# Side-chain replacements in a minibinder designed against SdhE

A lone phenylalanine sits among the helices and lysine-rich loops of the site studied here, on the FAD assembly factor SdhE from Candidatus Pelagibacteraceae. A 93-residue minibinder faced this site with two helices. All structures and effects on binding were computed, and none was tested experimentally.

Target sequence: MNKLDAIKRKIKYRSEYRGIKEMDLLLGSFVKKYINIFDYNELLSLYEILEKDDDVIFKWYTGKKENINIPKNKVSDTLKKFKLK

Starting binder: QEDEEDEEEEEEEDEEALEKADFFMQLYIRYFRRYERKLARLDPDSPRARYLRRRLRYRRRKFLRLMREFFRDFRERRRRRRLRRRRRRRRRQ

A model of the two together, with the target as the first chain:
């Protein structure tokens, strides 16, 4: 298994097994859409975001500027704009 | 001028934050109802029903805690903005 396949498996696992169902839905849908579009470095950035606790991601996603532990890059910007139907 | 642009940006961010919070609340309601229907089809004394009921209670508690914290922080940000506006008006007089 090469590095790309390995990181994709980690991303899928992290996006599906969250403590909050609503976060499962947001992150799972995002991963489904972008996992085969992002390159390896972007997937590493995505995995870094997914390693954060649900409360950290939730507070960042809903616009709390002062509590940003998520680096600003192409991947996080894309997630910030992502909306479920 | 610059202060006005900052306040407009903050208002837009607040509106977007409220839209995202409302979306999560609608997901919660839909998910909760679906999960409740799933439980209704199981023997209420079964190990599976007990597990699902415990998991639902846990997830509900965590979600509602996050929503409560969101609105508390949201109200505090708006309170601080009002105080900044009052302080600026006093300085200009």
């Amino acid at each position: 298994m090469n590095k790309l396949d390995a990181i994709k498996r980690k991303i899928k696992y992290r996006s599906e097994y969250r403590g909050i169902k609503e976060m499962d839905l947001l992150l799972g849908s995002f991963v489904k859409k972008y996992i085969n579009i992002f390159d390896y470095n972007e997937l590493l950035s995505l995995y870094e975001i997914l390693e954060k606790d649900d409360d950290v991601i939730f507070k960042w996603y809903t616009g709390k500027k002062e509590n940003i532990n998520i680096p600003k890059n192409k991947v996080s910007d894309t997630l910030k704009k992502f909306k479920l139907k | 001028q610059e202060d006005e642009e900052d306040e407009e940006e903050e208002e837009e961010e607040d509106e977007e934050a409220l839209e995202k919070a409302d979306f999560f609340m609608q997901l919660y309601i839909r998910y909760f109802r679906r999960y409740e229907r799933k439980l209704a089809r199981l023997d209420p004394d079964s190990p599976r029903a007990r597990y699902l009921r415990r998991r639902l209670r846990y997830r509900r508690r965590k979600f509602l805690r996050l929503m409560r914290e969101f609105f508390r922080d949201f109200r505090e940000r708006r309170r601080r903005r009002r105080l900044r506006r009052r302080r600026r008006r006093r300085r200009r007089q």

Each mutant was compared with its parent, the best design up to that point. Residues belong to the binder unless marked as the target's.

## Mutant 1

Proline in place of Leu27, with glutamate in place of Phe63, was predicted to weaken the interaction greatly. On helix 1, proline lost the leucine's packing against target Leu25 and Leu84 and may have distorted the backbone. On helix 2, Glu63 brought a like charge near target Glu22. Either could explain the loss.

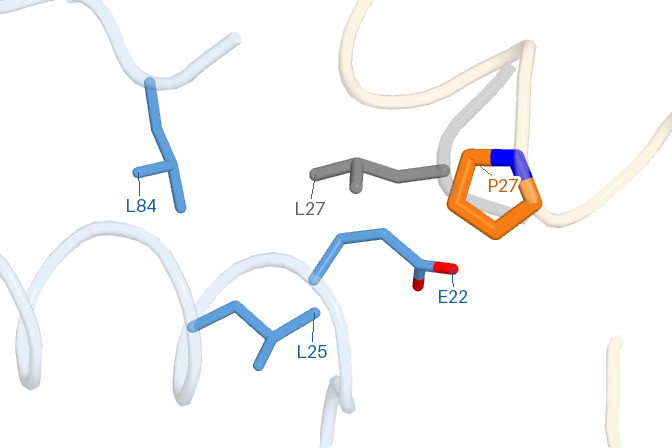
Proline (orange) in place of Leu27 (gray), with target Glu22, Leu25 and Leu84 (blue). In every panel, a dashed line is a polar contact in that particular model; the discussion ignores those that don't recur across predictions.

## Mutant 2

The net result of aspartate in place of Glu16 and histidine in place of Phe63 was improved predicted binding. Asp16, on helix 1, formed a salt bridge with target Lys83, whereas glutamate had no lasting partner. His63 preserved ring packing against target Glu22 and added a hydrogen bond that phenylalanine cannot make. Their contributions were not separated, and both were carried forward.

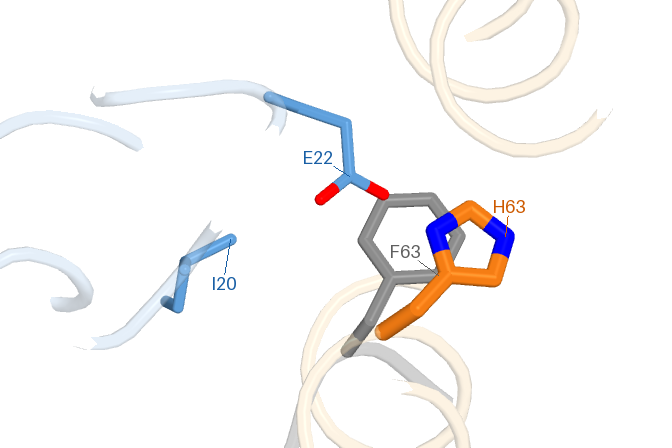
Histidine in place of Phe63, with target Ile20 and Glu22.

## Mutant 3

In the model, aspartate in place of Glu13 and methionine in place of Phe24 appeared to leave a poorer binder. On helix 1, Phe24 had nestled among target Glu22, Met23, Leu26, Phe58 and Tyr61. Methionine lost the tyrosine contact, suggesting that a ring filled this space better. The shorter Asp13 also largely withdrew from target Lys64.

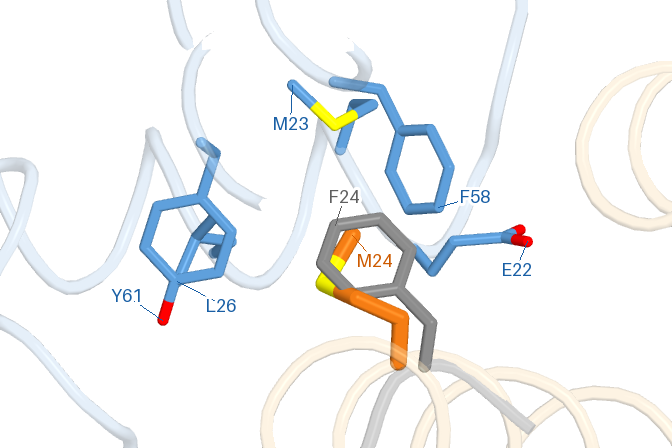
Methionine in place of Phe24, with target Glu22, Met23, Leu26, Phe58 and Tyr61.

## Mutant 4

Within the binding region, proline in place of Tyr31 and tyrosine in place of Arg59 strongly disfavored modeled binding. Both positions still lay against target Lys21, so contacts did not explain the loss. Proline, lacking a backbone amide hydrogen, may have destabilized helix 1.

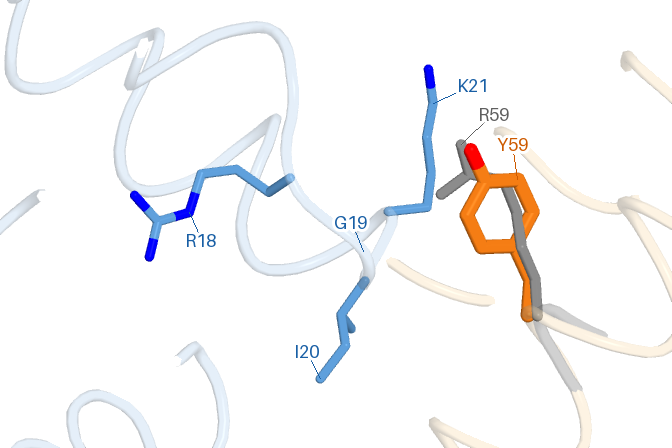
Tyrosine in place of Arg59, with target Arg18, Gly19, Ile20 and Lys21.

## Mutant 5

Glutamine in place of Ala17, leucine in place of Ile29 and isoleucine in place of Lys62 left the predicted interaction about the same. Gln17 reached target Gly63, Ile62 settled against target Ile20, which lysine had only grazed, and position 29 stayed uninvolved. The loss of the Asp16 and Lys20 contacts with target Lys83 may have offset these gains.

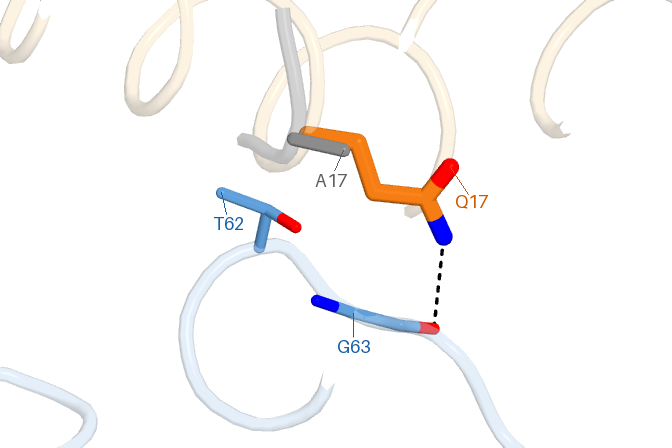
Glutamine in place of Ala17, with target Thr62 and Gly63.

## Mutant 6

For asparagine in place of Arg77 and glutamate in place of Arg80, the result was essentially unchanged predicted binding. Late in helix 2, Asn77 exchanged glancing contacts for a hydrogen bond to target Lys64, while position 80 remained unengaged. Such a peripheral bond may gain little over bonding to water.

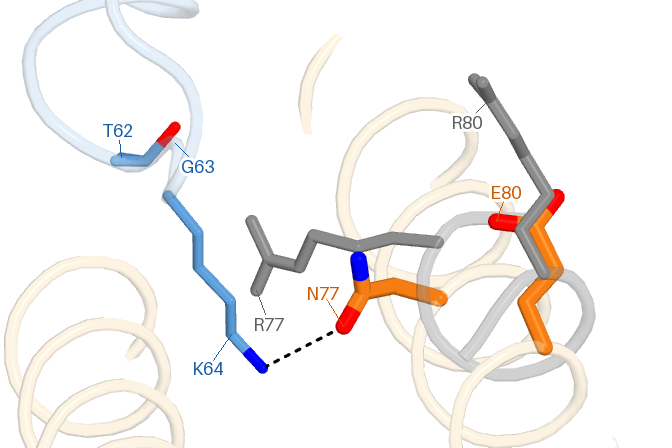
Asparagine in place of Arg77 and glutamate in place of Arg80, with target Thr62, Gly63 and Lys64.

## Mutant 7

As modeled, glutamine in place of Ala17, glycine in place of Asp43 and arginine in place of Tyr58 appeared to worsen binding. Gln17 again met target Gly63, position 58 lost a faint contact with target Gly19, and loop position 43 had no partner before or after. These small changes offered no clear explanation, though glycine may have loosened the loop.

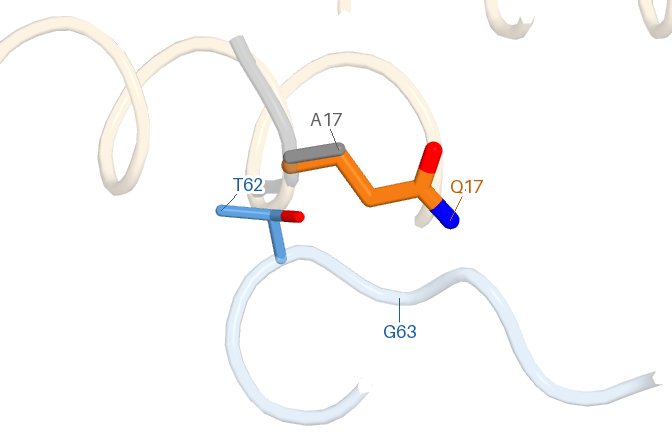
Glutamine in place of Ala17, with target Thr62 and Gly63.

## Mutant 8

Within helix 1, glutamine in place of Glu10 and arginine in place of Tyr28 disfavored computed binding. Arg28 rested against target Glu22 as tyrosine had, but gained no salt bridge, so a rigid ring may suit this spot better. Gln10 also lost a marginal contact with target Lys64, leaving the cause unresolved.

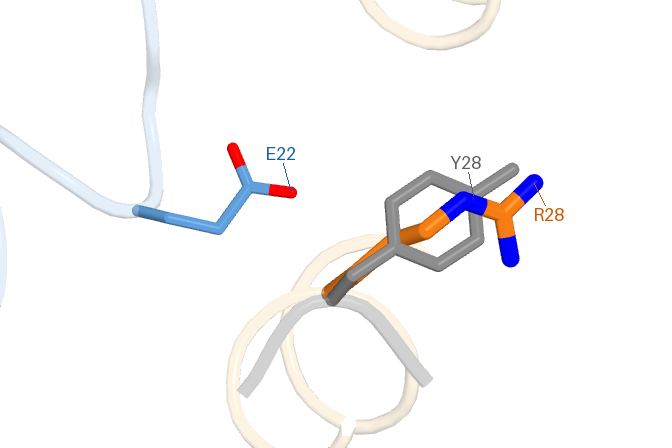
Arginine in place of Tyr28, with target Glu22.

## Mutant 9

Serine in place of Glu10, with asparagine in place of Leu66, was expected to weaken the interaction. On helix 2, Leu66 had spanned target Ile20 and Phe58, whereas asparagine reached only the latter. A polar amide probably suited this hydrophobic patch poorly, although position 10 again lost its light touch on target Lys64.

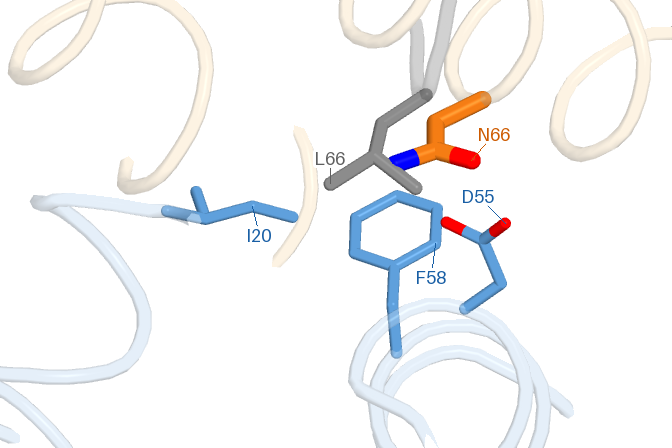
Asparagine in place of Leu66, with target Ile20, Asp55 and Phe58.

## Mutant 10

The net effect of arginine in place of Gln26, glutamate in place of Arg55 and isoleucine in place of Leu56 was little change in predicted binding. None of these positions engaged the target consistently before or after, which probably explains why even a charge reversal was tolerated.

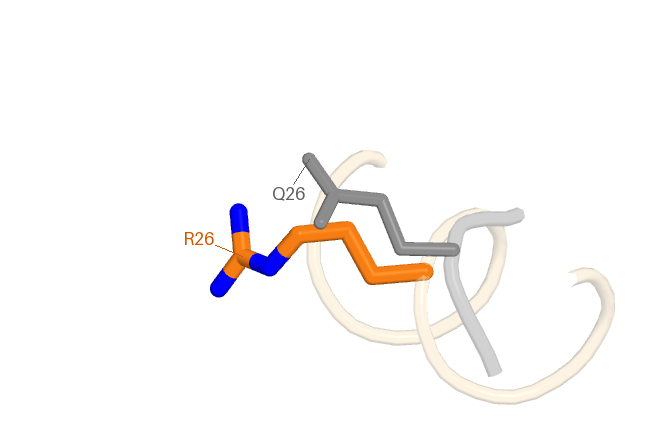
Arginine in place of Gln26, with no target residue near enough to show.

## Mutant 11

In the model, alanine in place of Phe70 and glutamine in place of Arg77 appeared to leave a far poorer binder, which could not be placed reliably on the target. On helix 2, Phe70 had covered target Phe58 and Thr62. Losing that large ring was the likelier cause, since peripheral position 77 had tolerated an amide in mutant 6.

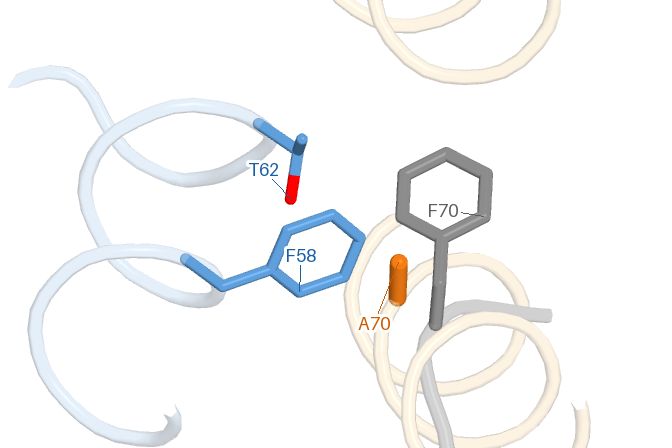
Alanine in place of Phe70, with target Phe58 and Thr62.

## Mutant 12

Within helix 2, tyrosine in place of Arg59 and lysine in place of Arg65 had a roughly neutral influence on modeled binding. Tyr59 kept contact with target Lys21 and added target Ile20, while position 65 ceased to brush target Asp55. This tolerance of tyrosine pointed to proline as the main liability in mutant 4.

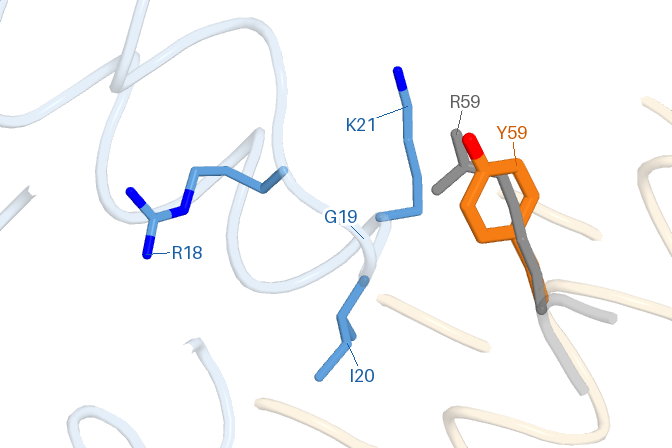
Tyrosine in place of Arg59, with target Arg18, Gly19, Ile20 and Lys21.

## Mutant 13

Isoleucine in place of Phe23, arginine in place of Tyr58 and asparagine in place of Arg77 were predicted to strengthen the interaction. On helix 1, position 23 shifted its packing from target Leu84 to target Lys83, which Glu19 now also touched. Arg58 and Asn77 made no persistent contacts and had appeared earlier in unimproved mutants, making Ile23 the plausible, though unproven, contributor. All three entered the new parent.

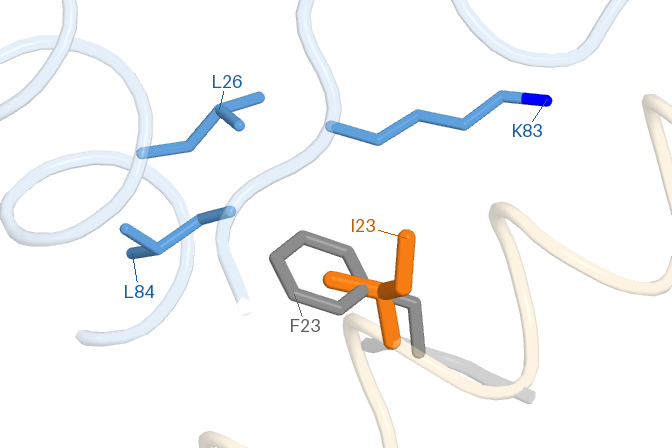
Isoleucine in place of Phe23, with target Leu26, Lys83 and Leu84.

## Mutant 14

The result of aspartate in place of Arg59 and isoleucine in place of Lys62 was improved computed binding. Both old residues had hydrogen-bonded to the backbone of target Gly19, a role that Arg58 took over. Ile62 supplied a hydrophobic partner for target Ile20. Asp59 only skimmed target Lys21 but may have eased local repulsion, although Arg55 now approached that lysine. Both replacements were retained.

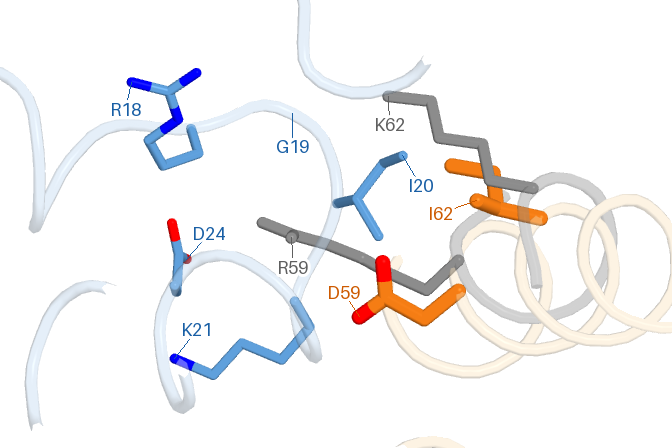
Aspartate in place of Arg59 and isoleucine in place of Lys62, with target Gly19, Ile20, Lys21 and Asp24.

## Mutant 15

As modeled, glutamate in place of Asp16 and threonine in place of Ile23 appeared to worsen binding. The longer glutamate lost the salt bridge to target Lys83, and the more polar Thr23 left that lysine and merely grazed target Leu84. Lys20 also disengaged from target Lys83, suggesting that this cluster of contacts mattered.

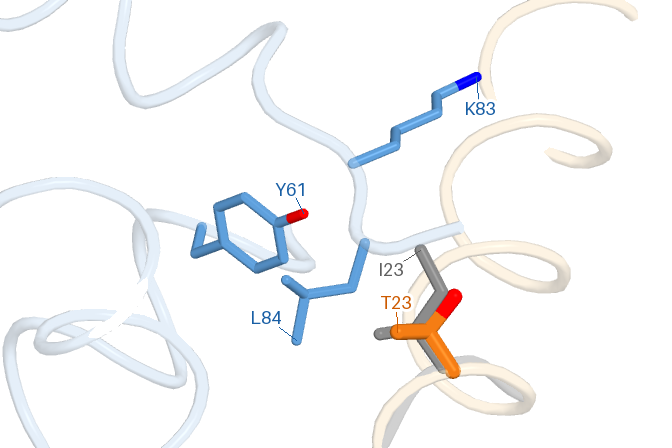
Threonine in place of Ile23, with target Tyr61, Lys83 and Leu84.

## Mutant 16

Within the binding region, aspartate in place of Ala17 and lysine in place of His63 strongly disfavored predicted binding. Lys63 traded histidine's hydrogen bond for a salt bridge with target Glu22, and Asp17 pressed more closely on target Thr62. However, Leu66 lost contact with target Ile20, as did Phe70 with target Phe58, and Arg65 neared the like-charged target Lys59. The disturbed packing probably outweighed the new ion pair, though neither replacement was tested alone.

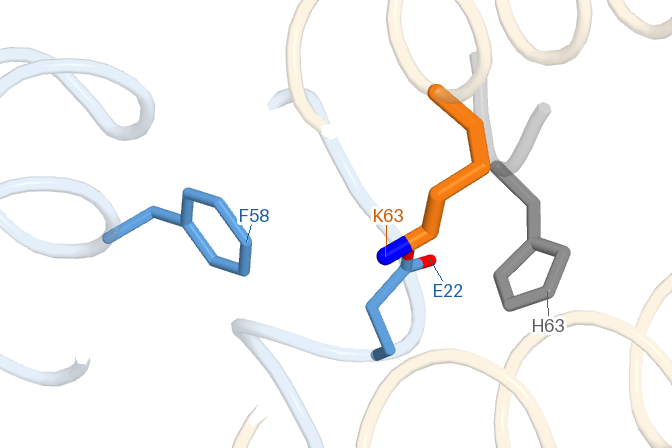
Lysine in place of His63, with target Glu22 and Phe58.

## What the target favored

Mutant 14 was the best design, with far better predicted binding than the start and a confidently modeled interface. It carried Asp16, Ile23, Arg58, Asp59, Ile62, His63 and Asn77.

Final binder: QEDEEDEEEEEEEDEDALEKADIFMQLYIRYFRRYERKLARLDPDSPRARYLRRRLRRDRRIHLRLMREFFRDFRENRRRRRLRRRRRRRRRQ

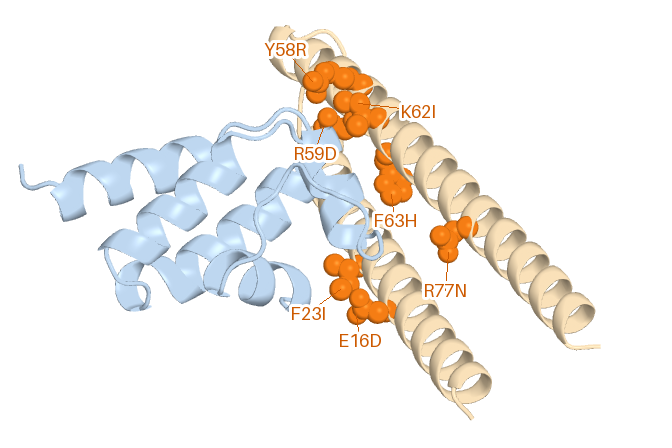
The final complex, with the target in pale blue, the binder in pale orange and side chains that differ from the start as orange spheres.

Because replacements came in groups, preferences at single positions remain inferences. The predictions favored a hydrophobic core around target Phe58, with aromatic rings at binder positions 24 and 70 and leucine at 66. Flanking it were Leu27 against target Leu25 and Leu84, and Ile62 against target Ile20. Target Glu22 was best served by polar rings, His63 and Tyr28, and target Lys83 by a short acid at 16 and isoleucine at 23.

The predictions argued against proline within helix 1, smaller or polar side chains in the core, and charged replacements at 28 or 63, even when their charge complemented target Glu22.